The target is a bacterial thioredoxin, a member of a family of small proteins known for thiol-disulfide exchange.

Target sequence: MKLTELNDRSLPDFLQKSRTPALVAFTAAWSKPSRAMYPVLEELARQYDSVVEFALVDADSSRNSLNHYGVLSIPTYLYFRNGRVVDRFIGALTKEKLTDRLEQVLQLKK

The binder is a nanobody, starting from: DVQLVESGGGLVQPGGSLRLSCAASESSVKLKAMAWYRQGPGEQRELVAVIISDGRTLYADSVKGRFTISRDNAKNMVYLLMSNLRPEDTAVYYCNRRPRDPWGQGTQVTVSS

Modelled complex:
Amino acid sequence: MKLTELNDRSLPDFLQKSRTPALVAFTAAWSKPSRAMYPVLEELARQYDSVVEFALVDADSSRNSLNHYGVLSIPTYLYFRNGRVVDRFIGALTKEKLTDRLEQVLQLKK
Amino acid sequence: DVQLVESGGGLVQPGGSLRLSCAASESSVKLKAMAWYRQGPGEQRELVAVIISDGRTLYADSVKGRFTISRDNAKNMVYLLMSNLRPEDTAVYYCNRRPRDPWGQGTQVTVSS
């Protein structure tokens, strides 16, 4: 499943129209830790499609968004609920760690 | 474009049970993840249960142990079995495959003594 790509113009609209929690990853193609996360994020998007929206923001071309959300390094993951940041992580993460936080943001249990 | 139709709601006494159904309009649709939501009077729509593409099920804390989500891919159906119903479960229930797709009309569940 290919992830939605956003920029400074489309990110606000994406968040305003979102009816579910969202995971937005700030990445760049030159960053090896960012590239390592693309397959992980794609798998999560496939599994949680319908209940979580996933998107990528290219840090190099989205400087206003970086400044607005205080993103200082990449990859950075912002978890949104109701258009507001409710959690963030920095760096390359395992699928398990991303999943645990995603399920906490959804407020769901096994 | 897939349409989802909810059904199976009704009036039930506390402690009772209902099974909600969600029918997809096209047999060629392959559903990966499905969810049930509900919206009570004057409340925001909330996520109730999810069935993930790998078959795992997840529930809101308020319904865990009482509700069961399931699906039948051969029939393009998703179900929500609700047991031990409480007045606070009163809501319009919706199924949705994609959060940005239009919501259906939903199905009303009323739990009242």
């Amino acid at each position: 499943m290919k992830l939605t790509e956003l920029n400074d113009r489309s990110l606000p609209d994406f968040l305003q129209k979102s009816r579910t929690p969202a995971l937005v990853a700030f990445t760049a193609a030159w960053s090896k830790p960012s590239r390592a996360m693309y397959p992980v994020l794609e798998e999560l998007a496939r599994q949680y499609d319908s209940v979580v929206e996933f998107a990528l923001v290219d840090a190099d071309s989205s400087r206003n968004s970086l400044n607005h959300y205080g993103v200082l390094s990449i990859p950075t993951y912002l978890y949104f609920r109701n258009g507001r940041v409710v959690d963030r992580f920095i760096g390359a993460l395992t699928k398990e760690k991303l999943t645990d936080r995603l399920e906490q943001v959804l407020q769901l249990k096994k | 474009d897939v349409q989802l139709v909810e059904s199976g709601g009704g009036l039930v006494q506390p402690g009772g049970s209902l099974r909600l159904s969600c029918a997809a309009s096209e047999s060629s649709v392959k559903l990966k993840a499905m969810a049930w939501y509900r919206q009570g009077p004057g409340e925001q729509r909330e996520l109730v249960a999810v069935i993930i593409s790998d078959g795992r099920t997840l529930y809101a804390d308020s319904v865990k142990g009482r509700f069961t989500i399931s699906r039948d891919n051969a029939k393009n159906m998703v179900y929500l079995l609700m047991s031990n119903l409480r007045p606070e479960d009163t809501a319009v229930y919706y199924c949705n495959r994609r959060p940005r797709d239009p919501w259906g009309q939903g199905t009303q569940v009323t739990v009242s003594s």

Residues are numbered sequentially along each chain, not by an antibody scheme. The site on the target spans a helix end and loop from Arg46 to Val51, the C-terminal stretch from Glu103 to Lys110, and a patch around Phe14, Thr20 and Glu53. At the start, the binder's CDR2 and nearby framework cover the first two regions, while CDR3 reaches the third.

All structures and outcomes here are computed, with binding judged from models of the complex and never measured. Each mutant is compared with the template, the best design up to that point.

## Mutant 1: positions 34 and 52

With valine in place of Met34 and threonine in place of Ile52, predicted binding is essentially unchanged. Thr52 rests on target Gln47 and Tyr48 as isoleucine does, and residue 34 only grazes target Ser50 either way. Binder Arg97 gains a backbone hydrogen bond to that serine, while Arg100 leaves target Lys17. The starting design remains the template.

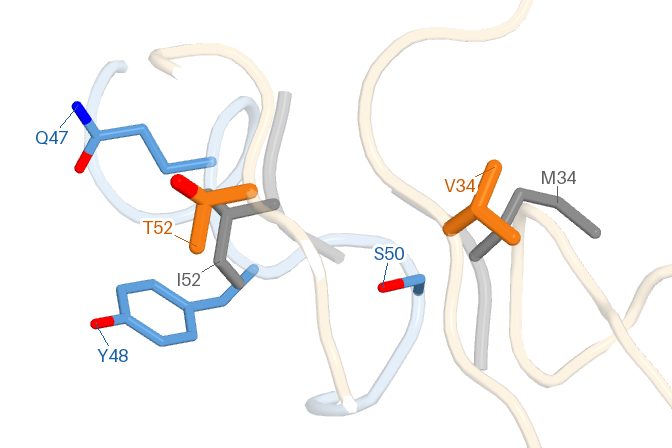
Thr52 and Val34 with target Gln47, Tyr48 and Ser50; old side chains are gray, new ones orange and target residues blue. The close-ups each come from a single predicted structure, whose polar contacts are dashed; the text goes by what most predictions agree on, which may be fewer bonds.

## Mutant 2: positions 33 and 34

Glycine in place of Ala33, with isoleucine in place of Met34, comes out ahead in the prediction. Alanine brushes target residues 47 to 50, whereas glycine, like Ile34, brushes only Ser50. Binder Arg97 forms its backbone bond to that serine, and Arg98 settles against target Asp49. Removing a methyl group may let the surfaces fit more closely, though neither substitution can be credited alone. Both enter the template.

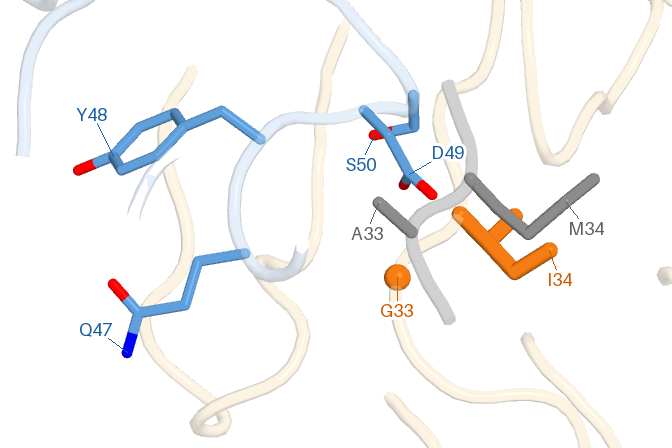
Gly33 and Ile34 with target Gln47, Tyr48, Asp49 and Ser50.

## Mutant 3: positions 58 and 98

Glutamine in place of Leu58 and lysine in place of Arg98 are together predicted to be strongly deleterious. No reliable binding arrangement emerges. In the template, Leu58 lies against target Glu103, Leu108, Lys109 and Lys110, and a polar amide may be a poor match for that leucine and the lysines' hydrocarbon stems. The lysine substitution could also contribute.

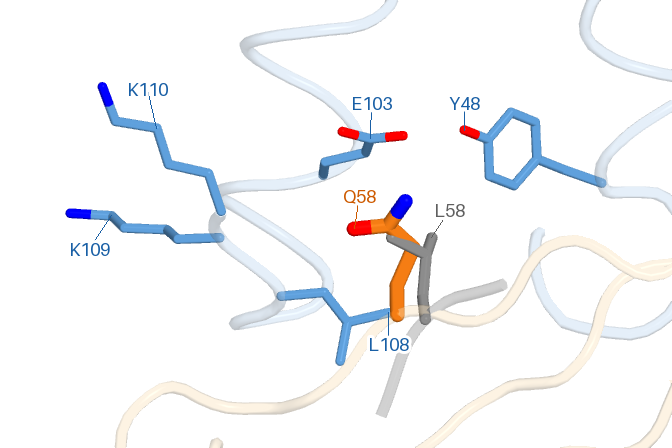
Gln58 with target Tyr48, Glu103, Leu108, Lys109 and Lys110.

## Mutant 4: positions 58 and 59

Predicted binding is sharply reduced by phenylalanine in place of Leu58 and leucine in place of Tyr59. The model cannot place this mutant with confidence. Binder Tyr59 bonds to target Lys109 through its backbone, which leucine could also do, so one suspect is a ring too bulky for position 58.

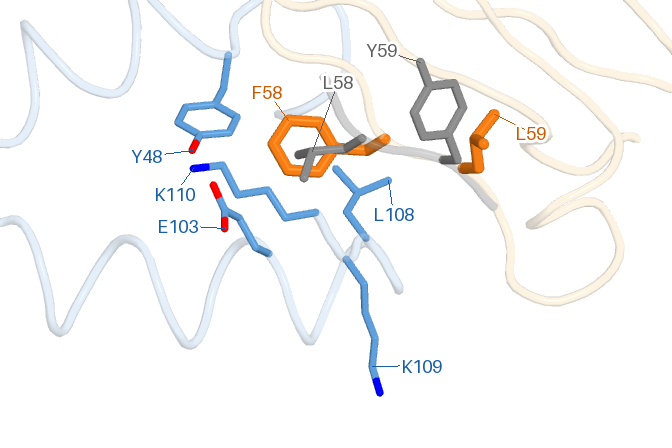
Phe58 and Leu59 with target Tyr48, Glu103, Leu108, Lys109 and Lys110.

## Mutant 5: positions 52 and 54

The mutant with aspartate in place of Ile52 and serine in place of Asp54 falls far behind in the prediction. Its docking is uncertain. Asp54 barely reaches target Gln47, but Ile52 covers both Gln47 and Tyr48, so burying a charge there is the likelier cost.

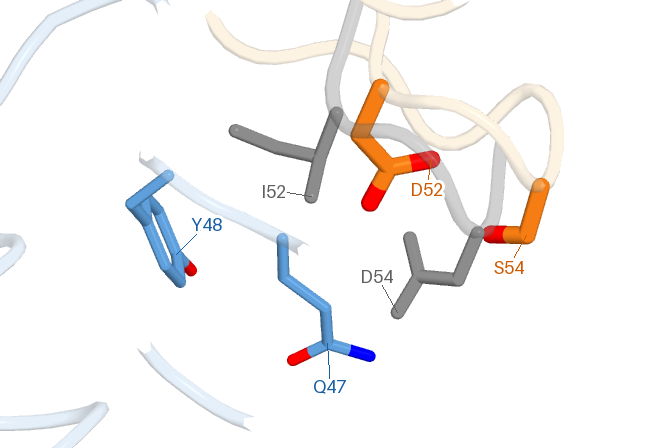
Asp52 and Ser54 with target Gln47 and Tyr48.

## Mutant 6: positions 54 and 98

Asparagine in place of both Asp54 and Arg98 is predicted to be neutral. Residue 54 still skims target Gln47, and Asn98 has a lighter hold than arginine on target Asp49. The binder's hydrogen bonds from Arg56 to target Tyr48 and from Arg97 to target Ser50 disappear, suggesting that neither is essential. The template stays.

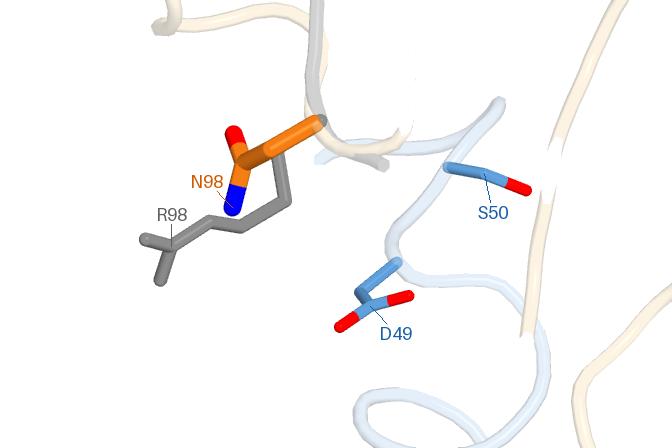
Asn98 with target Asp49 and Ser50.

## Mutant 7: positions 52 and 98

Threonine in place of Ile52, with asparagine in place of Arg98, comes out about level in the prediction. Thr52 keeps target Tyr48 but lets go of Gln47, and Asn98 again sits loosely. Possibly in compensation, binder Ser53 and Asp54 form hydrogen bonds to the target's Arg46 backbone and Gln47, respectively. Neither substitution is kept.

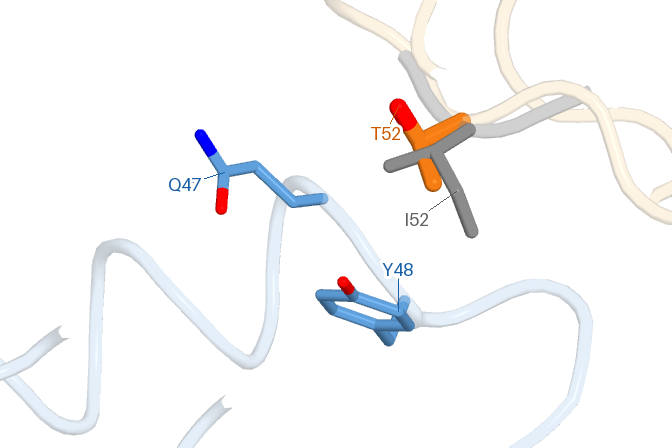
Thr52 with target Gln47 and Tyr48.

## Mutant 8: position 52

On its own, threonine in place of Ile52 leaves predicted binding about the same. It packs against target Tyr48, and the Ser53 and Asp54 bonds return, while binder Arg56 loses its bond to the tyrosine. Threonine is branched like isoleucine and uncharged, which may explain why it fits. The template keeps Ile52.

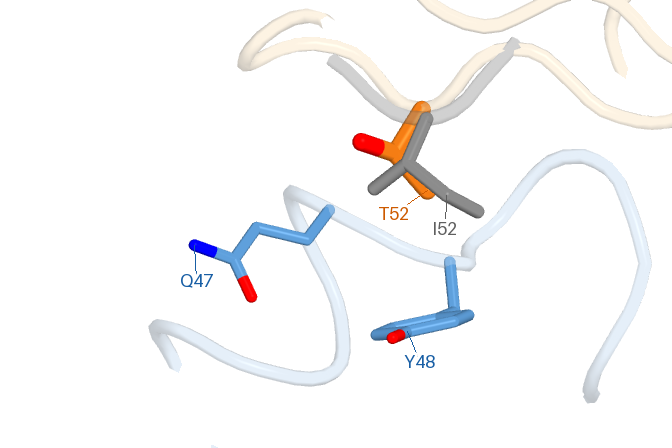
Thr52, as a single substitution, with target Gln47 and Tyr48.

## Mutant 9: positions 58 and 97

Lysine in place of Leu58 and threonine in place of Arg97 are predicted to be deleterious. Lys58 forms a salt bridge with target Glu103, but binder Arg56 loses its own bridge to that glutamate and its bond to target Tyr48. Packing against target Lys109 and Lys110 also goes, and Thr97 lacks the backbone bond to target Ser50. The new ion pair seems only to replace an existing one.

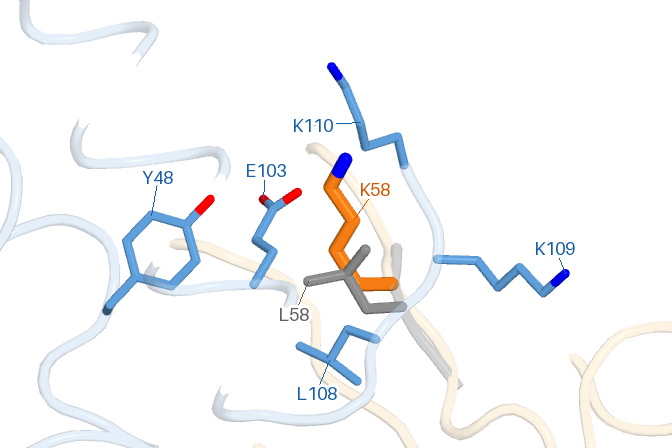
Lys58 with target Tyr48, Glu103, Leu108, Lys109 and Lys110.

## Mutant 10: position 33

Isoleucine in place of Gly33 greatly reduces predicted binding. No convincing complex forms. Glycine hardly contacts target Ser50, yet this single substitution is enough to upset the model, which suggests that the target's backbone passes too close to admit a large side chain.

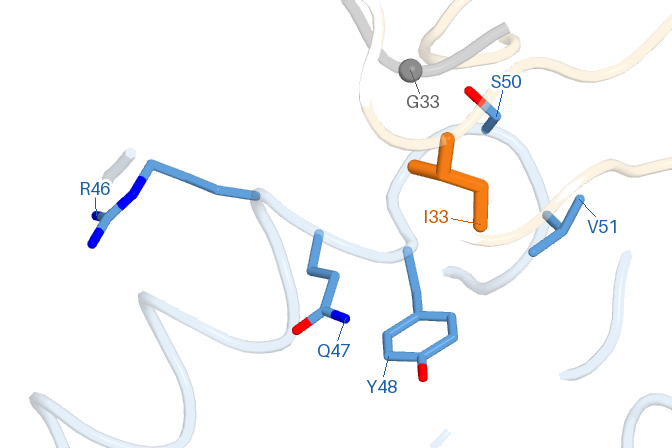
Ile33 with target Arg46, Gln47, Tyr48, Ser50 and Val51.

## Mutant 11: positions 34 and 98

With asparagine in place of Ile34 and aspartate in place of Arg98, the mutant comes out behind in the prediction. Asn34 has no consistent target contact, and Asp98 no longer lies against target Asp49, perhaps through charge repulsion. Binder Tyr37 and Arg97 both lose their hydrogen bonds to the target's Ser50 backbone, and new contacts elsewhere do not make up the deficit.

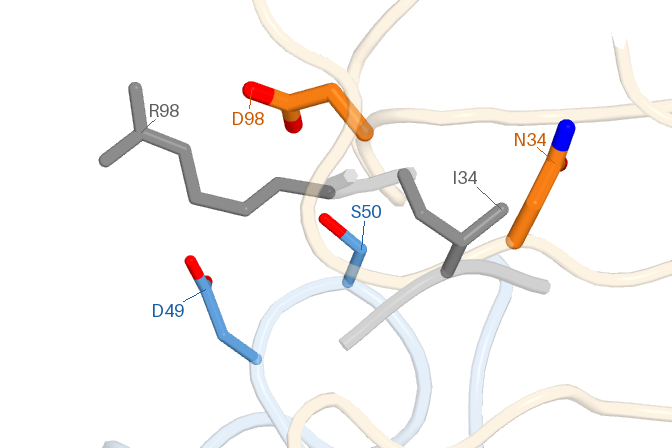
Asp98 and Asn34 with target Asp49 and Ser50.

## Mutant 12: positions 32 and 57

Predicted binding is improved by tyrosine in place of Lys32 and alanine in place of Thr57. Tyr32 lightly touches target Arg46, where lysine has no lasting contact, and residue 57 stays at the fringe of target Lys109 and Lys110. Removing a positive charge near an arginine might help, but such faint contacts do not explain the gain. Both substitutions join the template.

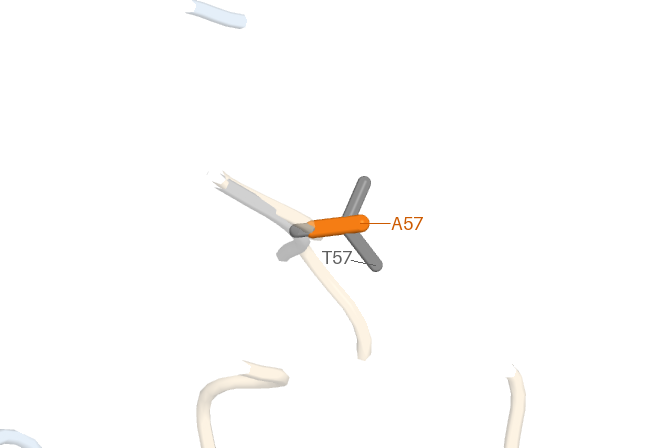
Ala57, with no target residue near enough to be drawn.

## Mutant 13: positions 34 and 58

Serine in place of Ile34, with glutamate in place of Leu58, is predicted to be highly deleterious. The binder finds no dependable position. Glutamate would bring a negative charge to where leucine meets target Glu103 and Leu108, and serine removes hydrophobic bulk from CDR1. Either could be responsible.

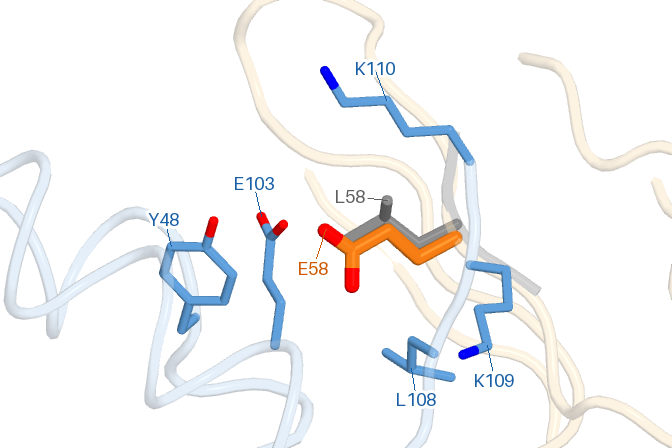
Glu58, laid onto the earlier design's pose, with target Tyr48, Glu103, Leu108, Lys109 and Lys110.

## Mutant 14: positions 59 and 100

Histidine in place of Tyr59 and tryptophan in place of Arg100 reduce predicted binding. His59 preserves the backbone bond to target Lys109, although binder Lys64 loses its bond to target Lys110. Trp100 lies against target Asp49 and Glu53 but cannot replace arginine's salt bridge to Glu53. This acidic patch probably prefers a positive partner.

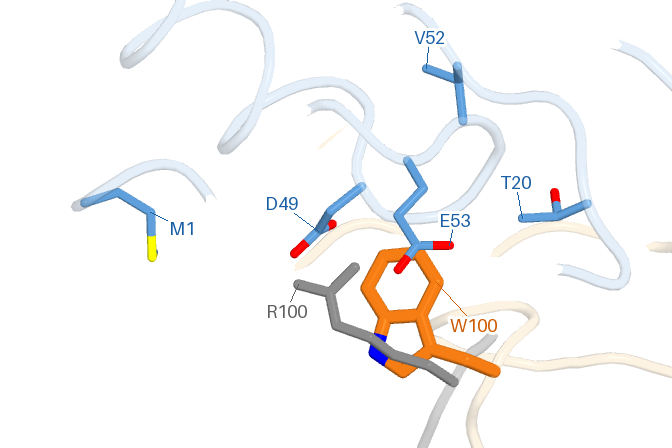
Trp100 with target Met1, Thr20, Asp49, Val52 and Glu53.

## Mutant 15: position 33

Leucine in place of Gly33 lands far behind in the prediction. As with isoleucine, the complex cannot be modelled confidently. The template's glycine sits just off target Arg46, Gln47 and Ser50, and the similar result with two differently branched side chains points to size as the obstacle.

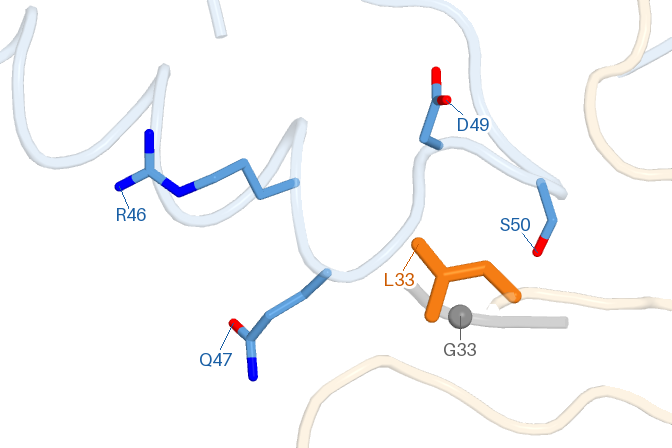
Leu33 with target Arg46, Gln47, Asp49 and Ser50.

## Mutant 16: position 34

Glutamine in place of Ile34 is predicted to be deleterious. Both residues merely graze target Ser50, so the contacts offer no explanation. This position usually faces a nanobody's core, and a hydrophobic side chain may support CDR1 from within. That would fit the tolerance of methionine, valine and isoleucine, and the losses in mutants carrying asparagine, serine or glutamine.

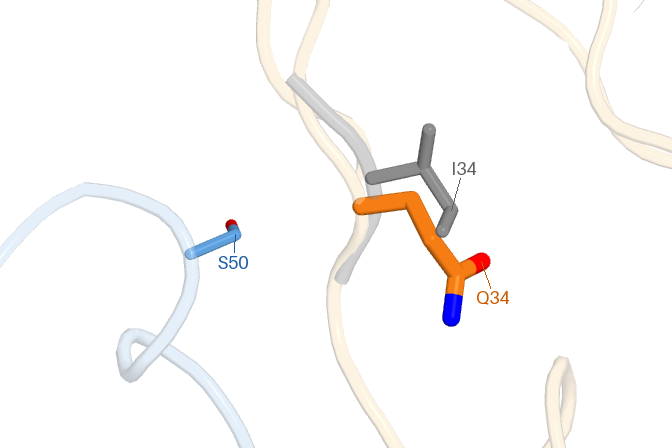
Gln34 with target Ser50.

## Mutant 17: positions 31 and 58

With proline in place of Leu31 and lysine in place of Leu58, predicted binding drops steeply. Pro31 loses leucine's faint contact with target Arg46 and may distort CDR1. Lys58 again pairs with target Glu103 while binder Arg56 loses its links to Glu103 and Tyr48. This repeat of mutant 9 suggests that the two positive side chains compete.

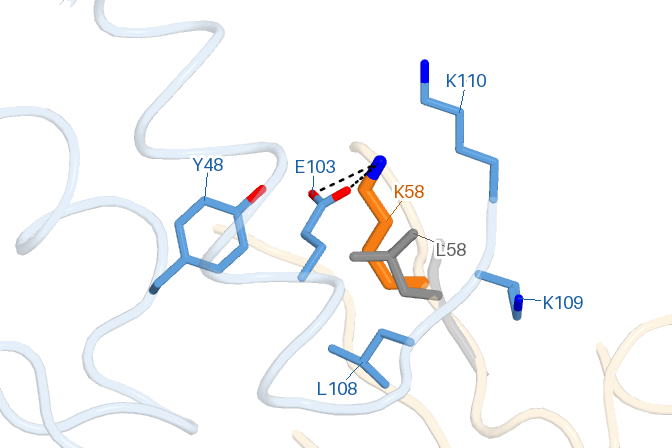
Lys58 with target Tyr48, Glu103, Leu108, Lys109 and Lys110.

## Mutant 18: position 52

Threonine in place of Ile52, now alongside Tyr32 and Ala57, is predicted to be beneficial. Thr52 packs against both target Gln47 and Tyr48, and binder Leu58 regains contact with target Lys109, while Arg56 gives up its bond to Tyr48. These small shifts do not clearly explain why a previously neutral substitution helps here, and its value may depend on the surrounding sequence. The mutant becomes the template.

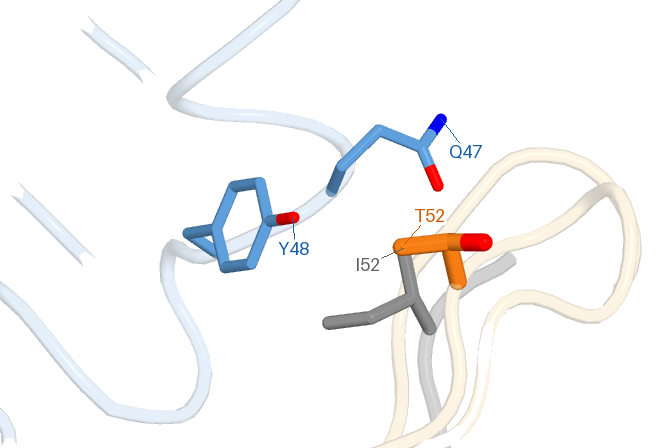
Thr52 with target Gln47 and Tyr48.

## The resulting design

Mutant 18 is the best overall, with a confidently modelled interface and predicted binding far ahead of the start. It carries Tyr32, Gly33, Ile34, Thr52 and Ala57.

Final sequence: DVQLVESGGGLVQPGGSLRLSCAASESSVKLYGIAWYRQGPGEQRELVAVITSDGRALYADSVKGRFTISRDNAKNMVYLLMSNLRPEDTAVYYCNRRPRDPWGQGTQVTVSS

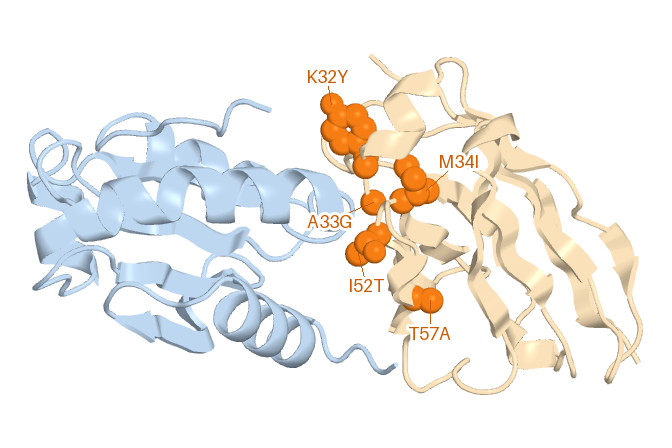
The whole final complex, with the target pale blue, the binder pale orange and side chains that differ from the start as orange spheres.

## What the target wants

Along the target's Arg46 to Val51 stretch, the predictions favor a close fit rich in backbone hydrogen bonds. In the final model, binder Gly33 bonds to target Arg46, Leu31 and Ser53 to target Gln47, and Tyr37 and Arg97 to target Ser50, while Tyr32 lies against the arginine. Binder position 33 is best kept tiny, position 34 hydrophobic, and position 52 branched and uncharged, with threonine preferred in the final setting.

At the target's C-terminus, the predictions favor leucine at binder position 58, next to target Leu108. Every mutant replacing it falls behind, though each also carries a second substitution. Around it, binder Arg56 pairs with target Glu103, Asp61 pairs with target Lys109, and Tyr59 bonds to that lysine's backbone. In CDR3, Arg100 supplies a positive partner for target Glu53, while position 98 accepts arginine or asparagine.

The predictions argue most directly against bulk at binder position 33 and a polar residue at 34. On the evidence of paired substitutions, they also disfavor polar, charged or aromatic residues at 58, a negative charge at 52 or 98, and giving up the salt bridge at 100.